The target is a bacterial transcriptional regulator of the XRE family, possibly a single domain of it, with the sequence: MRDTDVLYGEDAQALRKKAGLTQTQLAERWGLTRQQIGRYEKTGQTVPPKEADAYRGLVLTVQRNAT

The starting binder is an antibody Fv with the sequences: VH: EVQLVESGGGLVQPGGSLRLSCAASGFTFSNFEMNWVRQAPGKGLEWVGEIETFLGRDTTHYAESVKGRFTISRDDSKNSLYLQMNSLKTEDTAVYYCARLNFRYFPRGSPSDYESPWGQGTTVTVSS VL: DIVMTQTPLSLSVTPGQPASISCKSSQSLVSEDGDDMLNWVLQKPGQSPQRLIYEASKRDSGVPDRFSGSGSGTDFTLKISRVEAEDVGVYYCMQDEDFVTFGQGTKLEIK

A model of the two together, with the target as the first chain:
């Protein structure tokens, strides 16, 4: 039931790019190093729940999903 | 005046434990990733690990040589970084530095945000 | 782990002459944003390390312009155009693209 809420690194990267942000720009917004953004966005790794919600929030001001 | 000061080094037997502290001043400590780096006598620099705080979570990463034995923590209210060292080995003998190795890009304004300060180090000796 | 390899490991230079140190990484250090995540760090005798260069070629504040960094991807060079007595110490390359690793160090001496 909750497995569809898992965000993988490649999905996190896609959300950032959809929001029009570089890794540096996102790191600046969130108060992180660019390197930590890179770690969240590694292919095949899961993003922790709070961070996953923060990624999904990047597209909140744009209608982000049809489902 | 950005400053990092390590303390807590000393002599300990193999298998023992030791806790190092690093007191930070002159910058907004909570804004930065912090690192531990060590240097064995007559040897080069070796990264020990890092800690960064986001959304109330401390995220840490460790060099393979210390993983499972060392724990990095921080207390942002005290501007302090810590290294808990357990199951110490003779090869852990080194000077331990705390440092800012990475930086966050900030909106135009503060050159000090791009600095890479290091402490003076504290010596740990692990000897039978 | 990204392995950093420095050459030479020791360098003896006449004052006023140039010096050059090479650093090679086992993997590309280019970030997604296109920056080379390579740093040069100097440890003078009896002192803590200090960063000289970040992002391959950018000098830290207060670093003399006789120090220059160059290179990209996996091959990097630190050059000192005119070595001075105060430049003695051990120079490390350091990558911070994937965690942190240091080269073995290059000891610079005045002959």
């Amino acid at each position: 039931m909750r497995d569809t809420d898992v965000l993988y690194g490649e999905d996190a990267q896609a959300l950032r790019k959809k929001a029009g942000l570089t890794q540096t720009q996102l790191a600046e917004r969130w108060g992180l190093t660019r390197q930590q953004i890179g770690r969240y966005e590694k292919t095949g790794q899961t993003v922790p729940p709070k961070e996953a919600d923060a990624y999904r929030g990047l597209v909140l001001t744009v209608q982000r999903n049809a489902t | 005046e950005v400053q990092l000061v390590e303390s807590g080094g000393g002599l300990v037997q193999p298998g023992g434990s030791l806790r190092l502290s690093c007191a930070a001043s002159g910058f907004t400590f909570s804004n930065f990733e912090m690192n531990w780096v060590r240097q064995a006598p007559g040897k080069g620099l070796e990264w020990v690990g890092e800690i960064e705080t986001f959304l109330g979570r401390d995220t840490t990463h460790y060099a393979e040589s210390v993983k499972g034995r060392f724990t990095i923590s921080r207390d942002d209210s005290k501007n302090s970084l810590y290294l808990q060292m357990n199951s110490l080995k003779t090869e852990d003998t080194a000077v331990y530095y705390c440092a800012r190795l990475n930086f966050r890009y900030f909106p135009r304004g503060s050159p000090s945000d791009y600095e890479s300060p290091w402490g003076q180090g504290t010596t740990v000796t692990v000897s039978s | 782990d990204i392995v950093m390899t420095q050459t030479p490991l020791s360098l003896s230079v006449t004052p006023g002459q140039p010096a050059s140190i090479s650093c090679k990484s086992s993997q590309s250090l280019v970030s997604e944003d296109g920056d080379d995540m390579l740093n040069w760090v100097l440890q003078k005798p009896g002192q803590s390390p200090q960063r000289l260069i970040y992002e391959a070629s950018k000098r830290d504040s207060g670093v003399p312009d006789r120090f220059s960094g160059s290179g990209s991807g996996t091959d990097f060079t630190l050059k000192i155009s005119r070595v001075e007595a105060e430049d003695v110490g051990v120079y490390y390359c350091m990558q911070d693209e994937d965690f942190v690793t240091f080269g073995q160090g290059t000891k610079l001496e005045i002959k």

Residues are numbered sequentially along each chain, not by an antibody convention. Binder residues are marked heavy-chain or light-chain, and all others belong to the target. Every structure and binding effect described here is computed, and none has been measured experimentally.

The site is mostly helical and centers on the target segment from G31 to Y40. In the starting model, heavy-chain F54 of CDR-H2 lies against W30, L32, Y40 and E51, while heavy-chain E52 hydrogen-bonds to T33. CDR-H3 reaches T24, E28 and the loop from G31 to T33. The light chain presents acidic side chains to R16, K17, R34 and K42, and both chains meet at R39.

## Trial 1: heavy-chain P107G

The CDR-H3 replacement heavy-chain P107G leaves predicted affinity about the same. Proline rests against E28, whereas glycine forms a backbone hydrogen bond to it, as is possible once the ring no longer occupies the amide nitrogen. Elsewhere, heavy-chain E33 loses its salt bridge to R39, heavy-chain E50 gains packing against that arginine, and light-chain E32 loses its hydrogen bond to Q13. These gains and losses may roughly cancel. The starting sequence remains the working design, the best so far and the basis for the next trial.

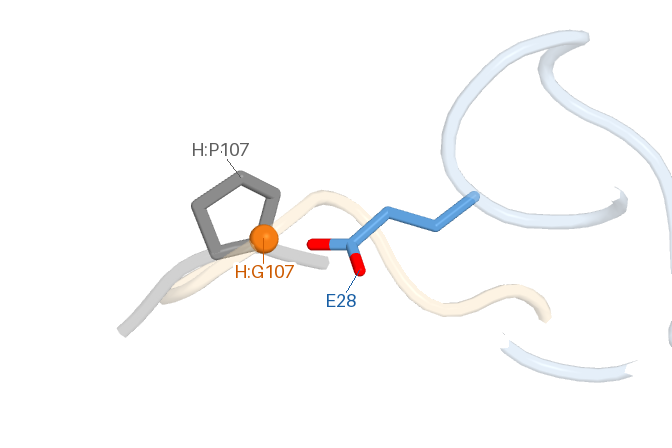
Heavy-chain P107G beside target E28, with the old side chain in gray, the new residue in orange and the target in blue. In every panel, a dashed line is a polar contact in that particular model; some don't hold up in repeat predictions, and the text doesn't count them.

## Trial 2: light-chain E32W and E97Y

With light-chain E32W in CDR-L1 and light-chain E97Y in CDR-L3, predicted binding is weaker. In the working design, light-chain E32 forms salt bridges with R16 and K17 and hydrogen bonds with Q13 and Q23, while light-chain E97 pairs with R34. The variant cannot be placed reliably on the target, so its contacts are unknown. Exchanging carboxylates for bulky neutral rings plausibly spoils the match to this basic surface, although the two effects cannot be separated. Neither replacement is kept.

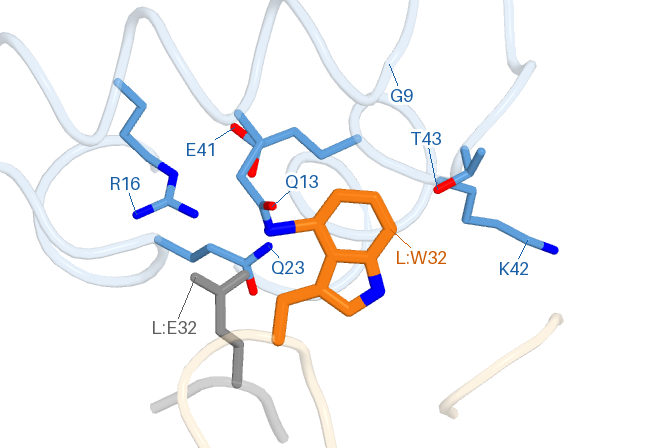
Light-chain E32W with surrounding target residues, including Q13, R16, Q23 and E41.

## Trial 3: heavy-chain L55Y

Heavy-chain L55Y, in CDR-H2, is disfavored by the calculation. Leucine lies against K50 and E51, and its backbone hydrogen-bonds to K50. No dependable model of the tyrosine complex emerges. The longer, more rigid side chain may fit poorly against this helix, but there are no new contacts with which to check that idea. Leucine stays.

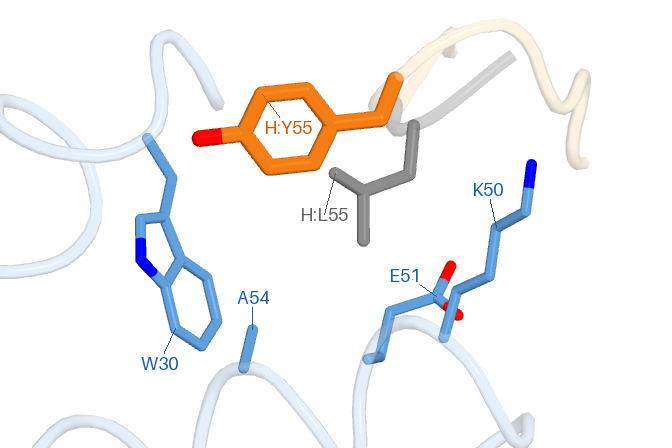
Heavy-chain L55Y with target W30, K50, E51 and A54.

## Trial 4: heavy-chain F103R

Predicted affinity increases greatly with heavy-chain F103R in CDR-H3. The contacts do not explain the gain: phenylalanine only grazes T33, and arginine has equally marginal contact with T33 and Q35. A charged, flexible side chain could change the conformation or solvation of the loop, though this is conjecture. The replacement enters the working design.

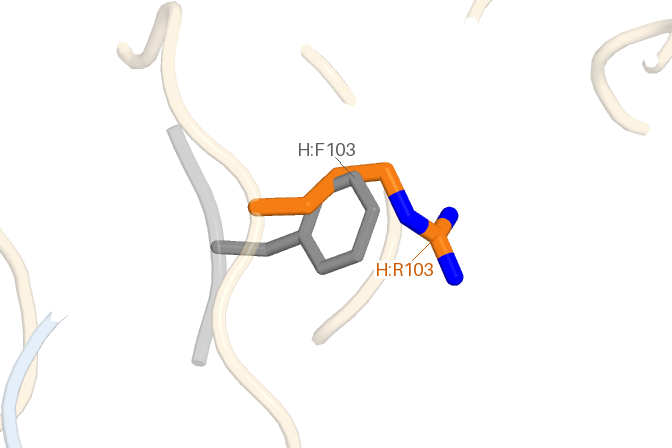
Heavy-chain F103R, with no target residue near enough to be drawn.

## Trial 5: heavy-chain N102L and R104Q

Together, heavy-chain N102L and R104Q, on either side of the new arginine, are predicted to be helpful. At heavy-chain position 102, asparagine contacts Q35, and leucine extends that packing to T33. At heavy-chain position 104, arginine lies along G31 and L32 and hydrogen-bonds to the G31 backbone, whereas glutamine sits against T33. Heavy-chain E33 also comes into contact with T33, and light-chain D96 loses its side-chain hydrogen bond to Q35.

Closer packing around T33, whose methyl group suits a nonpolar neighbor, may outweigh the lost hydrogen bonds. Neither replacement can be credited alone, and both are carried forward.

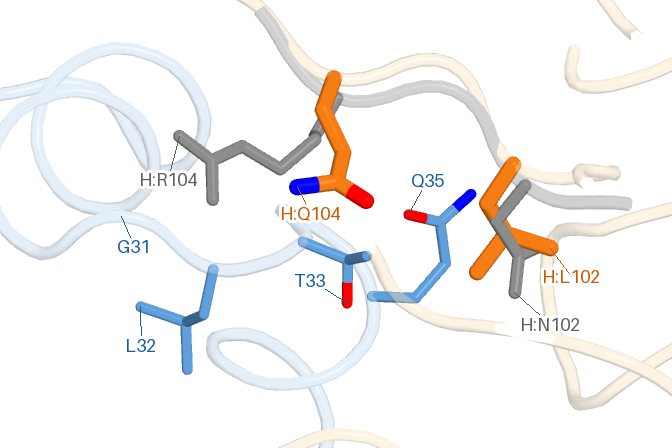
Heavy-chain N102L and R104Q with target G31, L32, T33 and Q35.

## Trial 6: heavy-chain R57K and light-chain D33Q

Combining heavy-chain R57K in CDR-H2 with light-chain D33Q in CDR-L1 makes predicted binding much weaker. Lysine preserves the salt bridge to E51. Glutamine keeps the aspartate's hydrogen bonds to the Q23 backbone and the T24 side chain, but loses the bond to the T24 backbone and shifts its packing from Q23 to T22. Light-chain D96 regains its side-chain bond to Q35.

A short carboxylate is well suited to backbone amides at the start of a helix, as at Q23 and T24, and a longer neutral amide may be a poor substitute. The lysine could also contribute to the loss. The working design is unchanged.

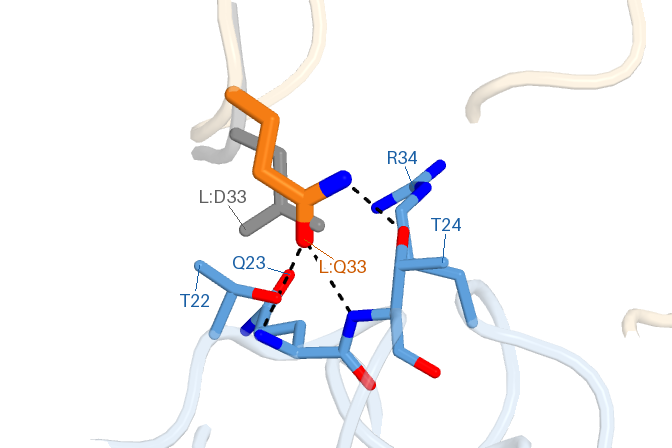
Light-chain D33Q with target T22, Q23, T24 and R34.

## Trial 7: light-chain S31R

Light-chain S31R, in CDR-L1, is strongly disfavored by the calculation. Serine sits against R34, and arginine keeps that contact while bringing a positive charge close to the target's own. The neighboring light-chain E32 loses its hydrogen bonds to Q13 and Q23 and its packing against Q23. Repulsion and crowding probably outweigh the new contacts of heavy-chain E52 with Q36 and of heavy-chain Q104 with G31 and L32. Serine is retained.

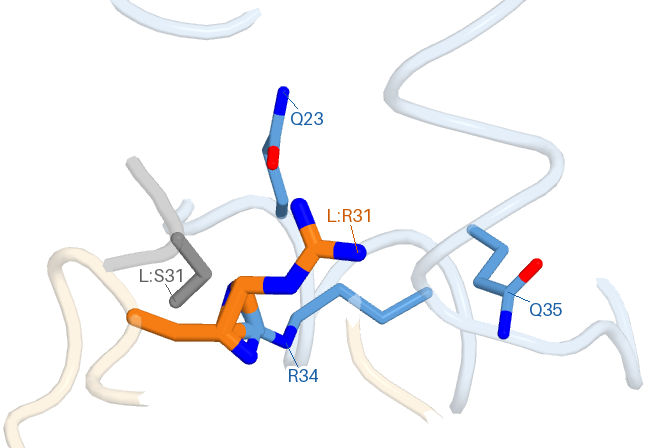
Light-chain S31R with target Q23, R34 and Q35.

## Trial 8: light-chain E32I

Predicted affinity decreases with light-chain E32I. Isoleucine still touches Q23 but cannot reproduce the salt bridges to R16 and K17 or the hydrogen bonds to Q13 and Q23. Removing the negative charge near E41 apparently does not compensate. This single replacement suggests that the glutamate's polar network matters, in agreement with trial 2, and the glutamate stays.

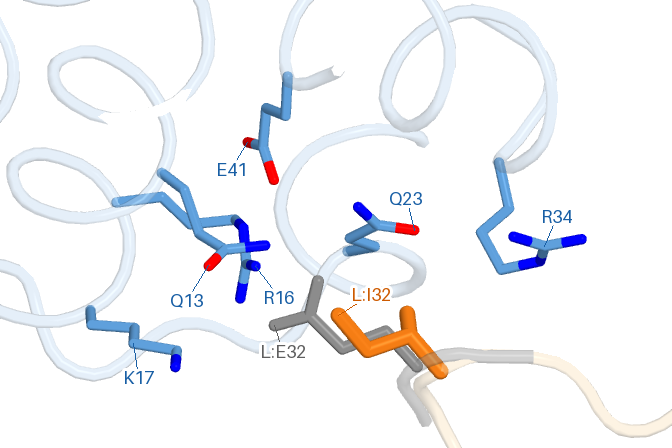
Light-chain E32I with target Q13, R16, K17, Q23, R34 and E41.

## Trial 9: heavy-chain Q104L and light-chain F99D

The pairing of heavy-chain Q104L with light-chain F99D, in CDR-L3, is predicted to be harmful. Leucine keeps the glutamate-flanked contact with T33 and adds L32, while aspartate replaces the phenylalanine's packing against R39 with a salt bridge. Hydrogen bonds also appear from heavy-chain H61 to R39 and from light-chain D96 to Q35.

These apparently favorable contacts do not account for the outcome. One possibility is that another carboxylate is costly to desolvate near R39, which already pairs with heavy-chain E50, but the leucine may equally be responsible. Neither replacement is adopted.

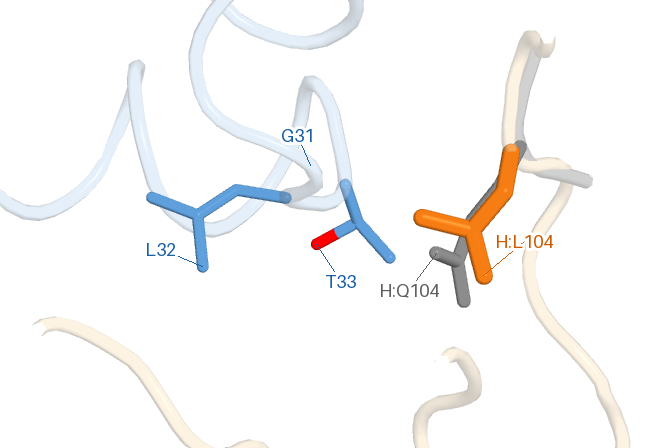
Heavy-chain Q104L with target G31, L32 and T33.

## Trial 10: heavy-chain L102I

Heavy-chain L102I is predicted to be harmless, with no clear gain. Moving the branch point toward the backbone preserves packing against T33 but gives up Q35. The Q35 contact therefore seems dispensable for an aliphatic residue here. The working design keeps leucine.

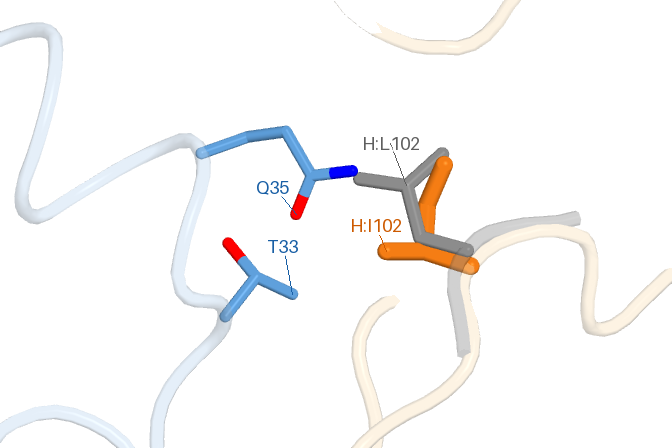
Heavy-chain L102I with target T33 and Q35.

## Trial 11: heavy-chain Q104L and light-chain F99E

When heavy-chain Q104L is combined with light-chain F99E, predicted binding is weaker. Leucine contacts T33 as glutamine does, but glutamate makes only glancing contact with R39, where phenylalanine lies against it. Heavy-chain P107 also loses contact with E28. In CDR-L3, light-chain D96 gains a hydrogen bond to Q35, light-chain E97 a backbone hydrogen bond to R34, and light-chain D98 a salt bridge to R39.

Lost packing may contribute to the decline. However, because trials 9 and 11 share the leucine, they cannot distinguish its cost from that of an acid at light-chain position 99. This pair is also set aside.

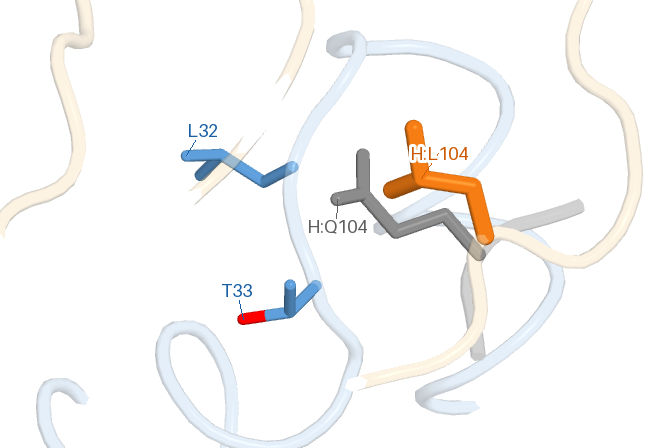
Heavy-chain Q104L with target L32 and T33.

## Trial 12: light-chain D96S

The calculation is essentially indifferent to light-chain D96S in CDR-L3. Both aspartate and serine hydrogen-bond to Q35 through the backbone, which probably explains why the side chain can change with little consequence. Aspartate remains in the working design.

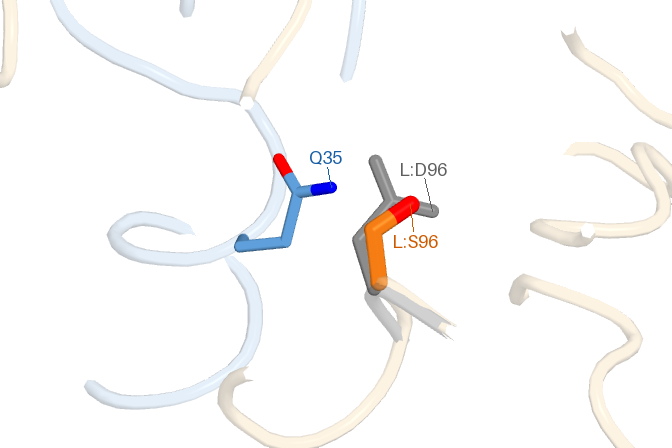
Light-chain D96S with target Q35.

## Trial 13: heavy-chain R57K and light-chain S31Y

Predicted affinity decreases sharply with heavy-chain R57K and light-chain S31Y. Here the lysine loses the arginine's salt bridge and only brushes P48 and E51. Tyrosine retains the serine's contact with R34 and also reaches Q23. Meanwhile, Q23 loses its hydrogen bond with light-chain E32, as well as its backbone bond and packing with light-chain D33. New links from heavy-chain Q104 to G31, light-chain D96 to Q35 and light-chain D98 to K42 do not appear to compensate.

As in trial 7, a large residue at light-chain position 31 seems to disturb its neighbors, although the lost E51 salt bridge may share the blame. Neither replacement is carried forward.

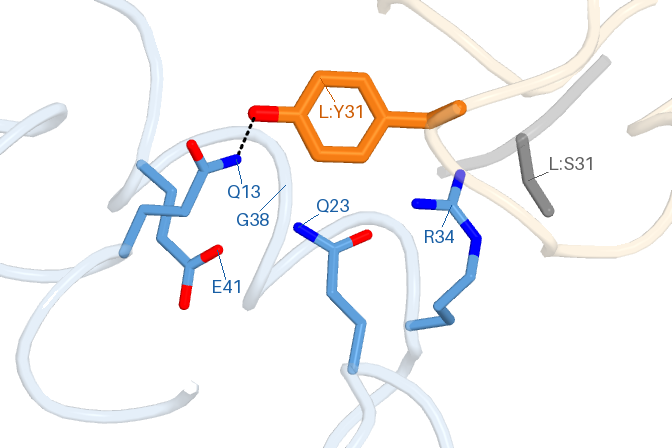
Light-chain S31Y with target Q13, Q23, R34, G38 and E41.

## Trial 14: heavy-chain E33T and light-chain E97K

Heavy-chain E33T, in CDR-H1, together with light-chain E97K is predicted to be very harmful. Threonine gives up the glutamate's packing against T33, remaining only loosely near T33 and Q36. Lysine loses the salt bridge to R34 and scarcely reaches Q35. Heavy-chain E52 also exchanges its hydrogen bonds to T33 and packing against L32 for contact with Q36 and a salt bridge to R39.

Both the charge reversal near R34 and the disruption around T33 are plausible causes, and the trial does not separate them. Both glutamates are retained.

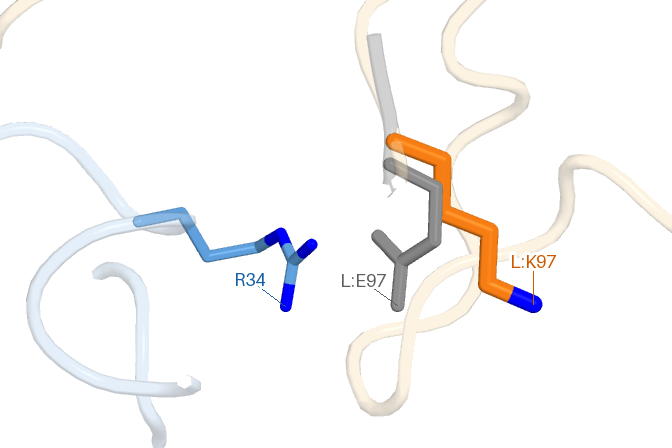
Light-chain E97K with target R34.

## Trial 15: light-chain M37E

Predicted binding is about the same with light-chain M37E in CDR-L1. Methionine lies at the margin of R34 and Q35, whereas glutamate forms a salt bridge with R34. Since that arginine already pairs with light-chain E97, the added attraction may only repay the cost of desolvating another charge. Methionine stays.

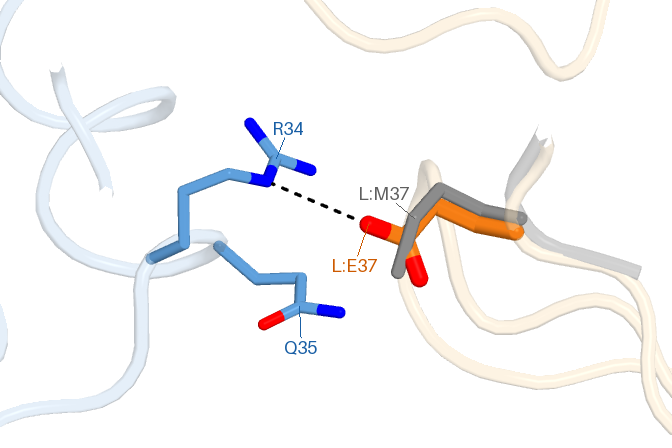
Light-chain M37E with target R34 and Q35.

## Trial 16: light-chain F99N

Light-chain F99N has little effect on predicted affinity. Asparagine replaces aromatic packing against R39 with a hydrogen bond, and the framework residue heavy-chain H61 also gains a hydrogen bond to R39. Neutral polar contacts thus seem able to substitute for the ring, so its loss alone is unlikely to explain trials 9 and 11. The working design keeps phenylalanine.

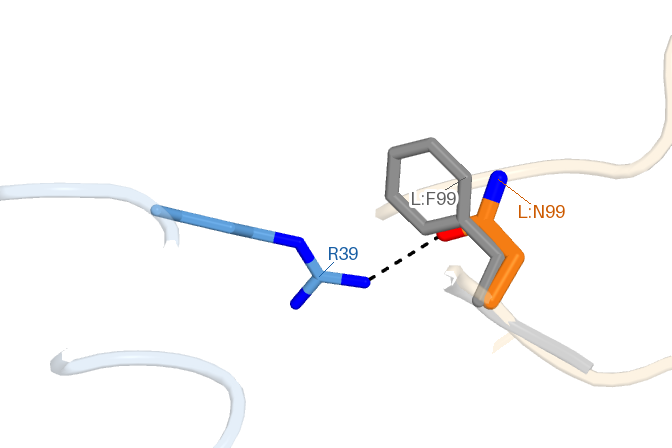
Light-chain F99N with target R39.

## The resulting design and the preferences of the site

The best design is the one reached in trial 5, carrying heavy-chain N102L, F103R and R104Q. Its predicted binding is much stronger than that of the starting Fv, and its interface is modelled with confidence.

Its sequences are: VH: EVQLVESGGGLVQPGGSLRLSCAASGFTFSNFEMNWVRQAPGKGLEWVGEIETFLGRDTTHYAESVKGRFTISRDDSKNSLYLQMNSLKTEDTAVYYCARLLRQYFPRGSPSDYESPWGQGTTVTVSS VL: DIVMTQTPLSLSVTPGQPASISCKSSQSLVSEDGDDMLNWVLQKPGQSPQRLIYEASKRDSGVPDRFSGSGSGTDFTLKISRVEAEDVGVYYCMQDEDFVTFGQGTKLEIK

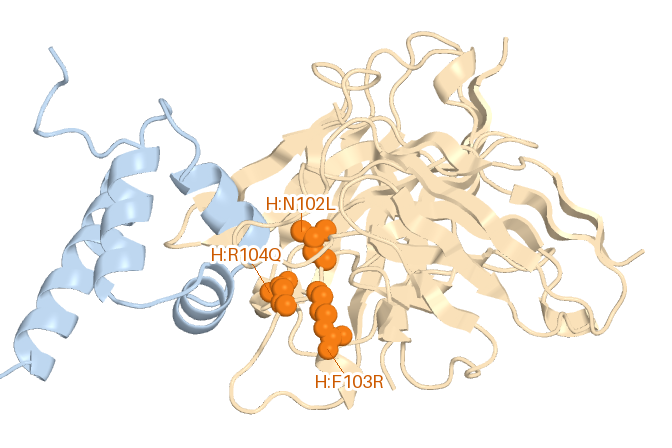
The whole final complex, with the target in pale blue, the binder in pale orange and the side chains that differ from the start as orange spheres.

In CDR-H3, the predictions favor arginine over phenylalanine at heavy-chain position 103, for reasons the contacts leave open. They also favor the combination of heavy-chain L102 and Q104 around T33, with isoleucine an acceptable substitute for the leucine. Heavy-chain E33 and E52 complete the contacts to T33. In CDR-H2, heavy-chain F54 covers the largely hydrophobic patch at W30, L32 and Y40, although it is untested, and leucine is preferred to tyrosine at heavy-chain position 55. Heavy-chain R57 pairs with E51, but the case for keeping it rests on paired replacements.

On the light chain, the predictions favor a small residue at position 31 and glutamate at position 32, facing R16 and K17. Paired trials also support light-chain D33 against the Q23 and T24 backbone and light-chain E97 against R34. Light-chain position 96 accepts serine, position 37 glutamate and position 99 asparagine, all without predicted gain.

The calculations argue against bulk at light-chain position 31, positive charge near R34, removal of the CDR-L1 carboxylates that contact the target, and an acid at light-chain position 99 combined with leucine at heavy-chain position 104. Overall, they favor close packing around T33 and preservation of the existing acidic contacts over the addition of further salt bridges.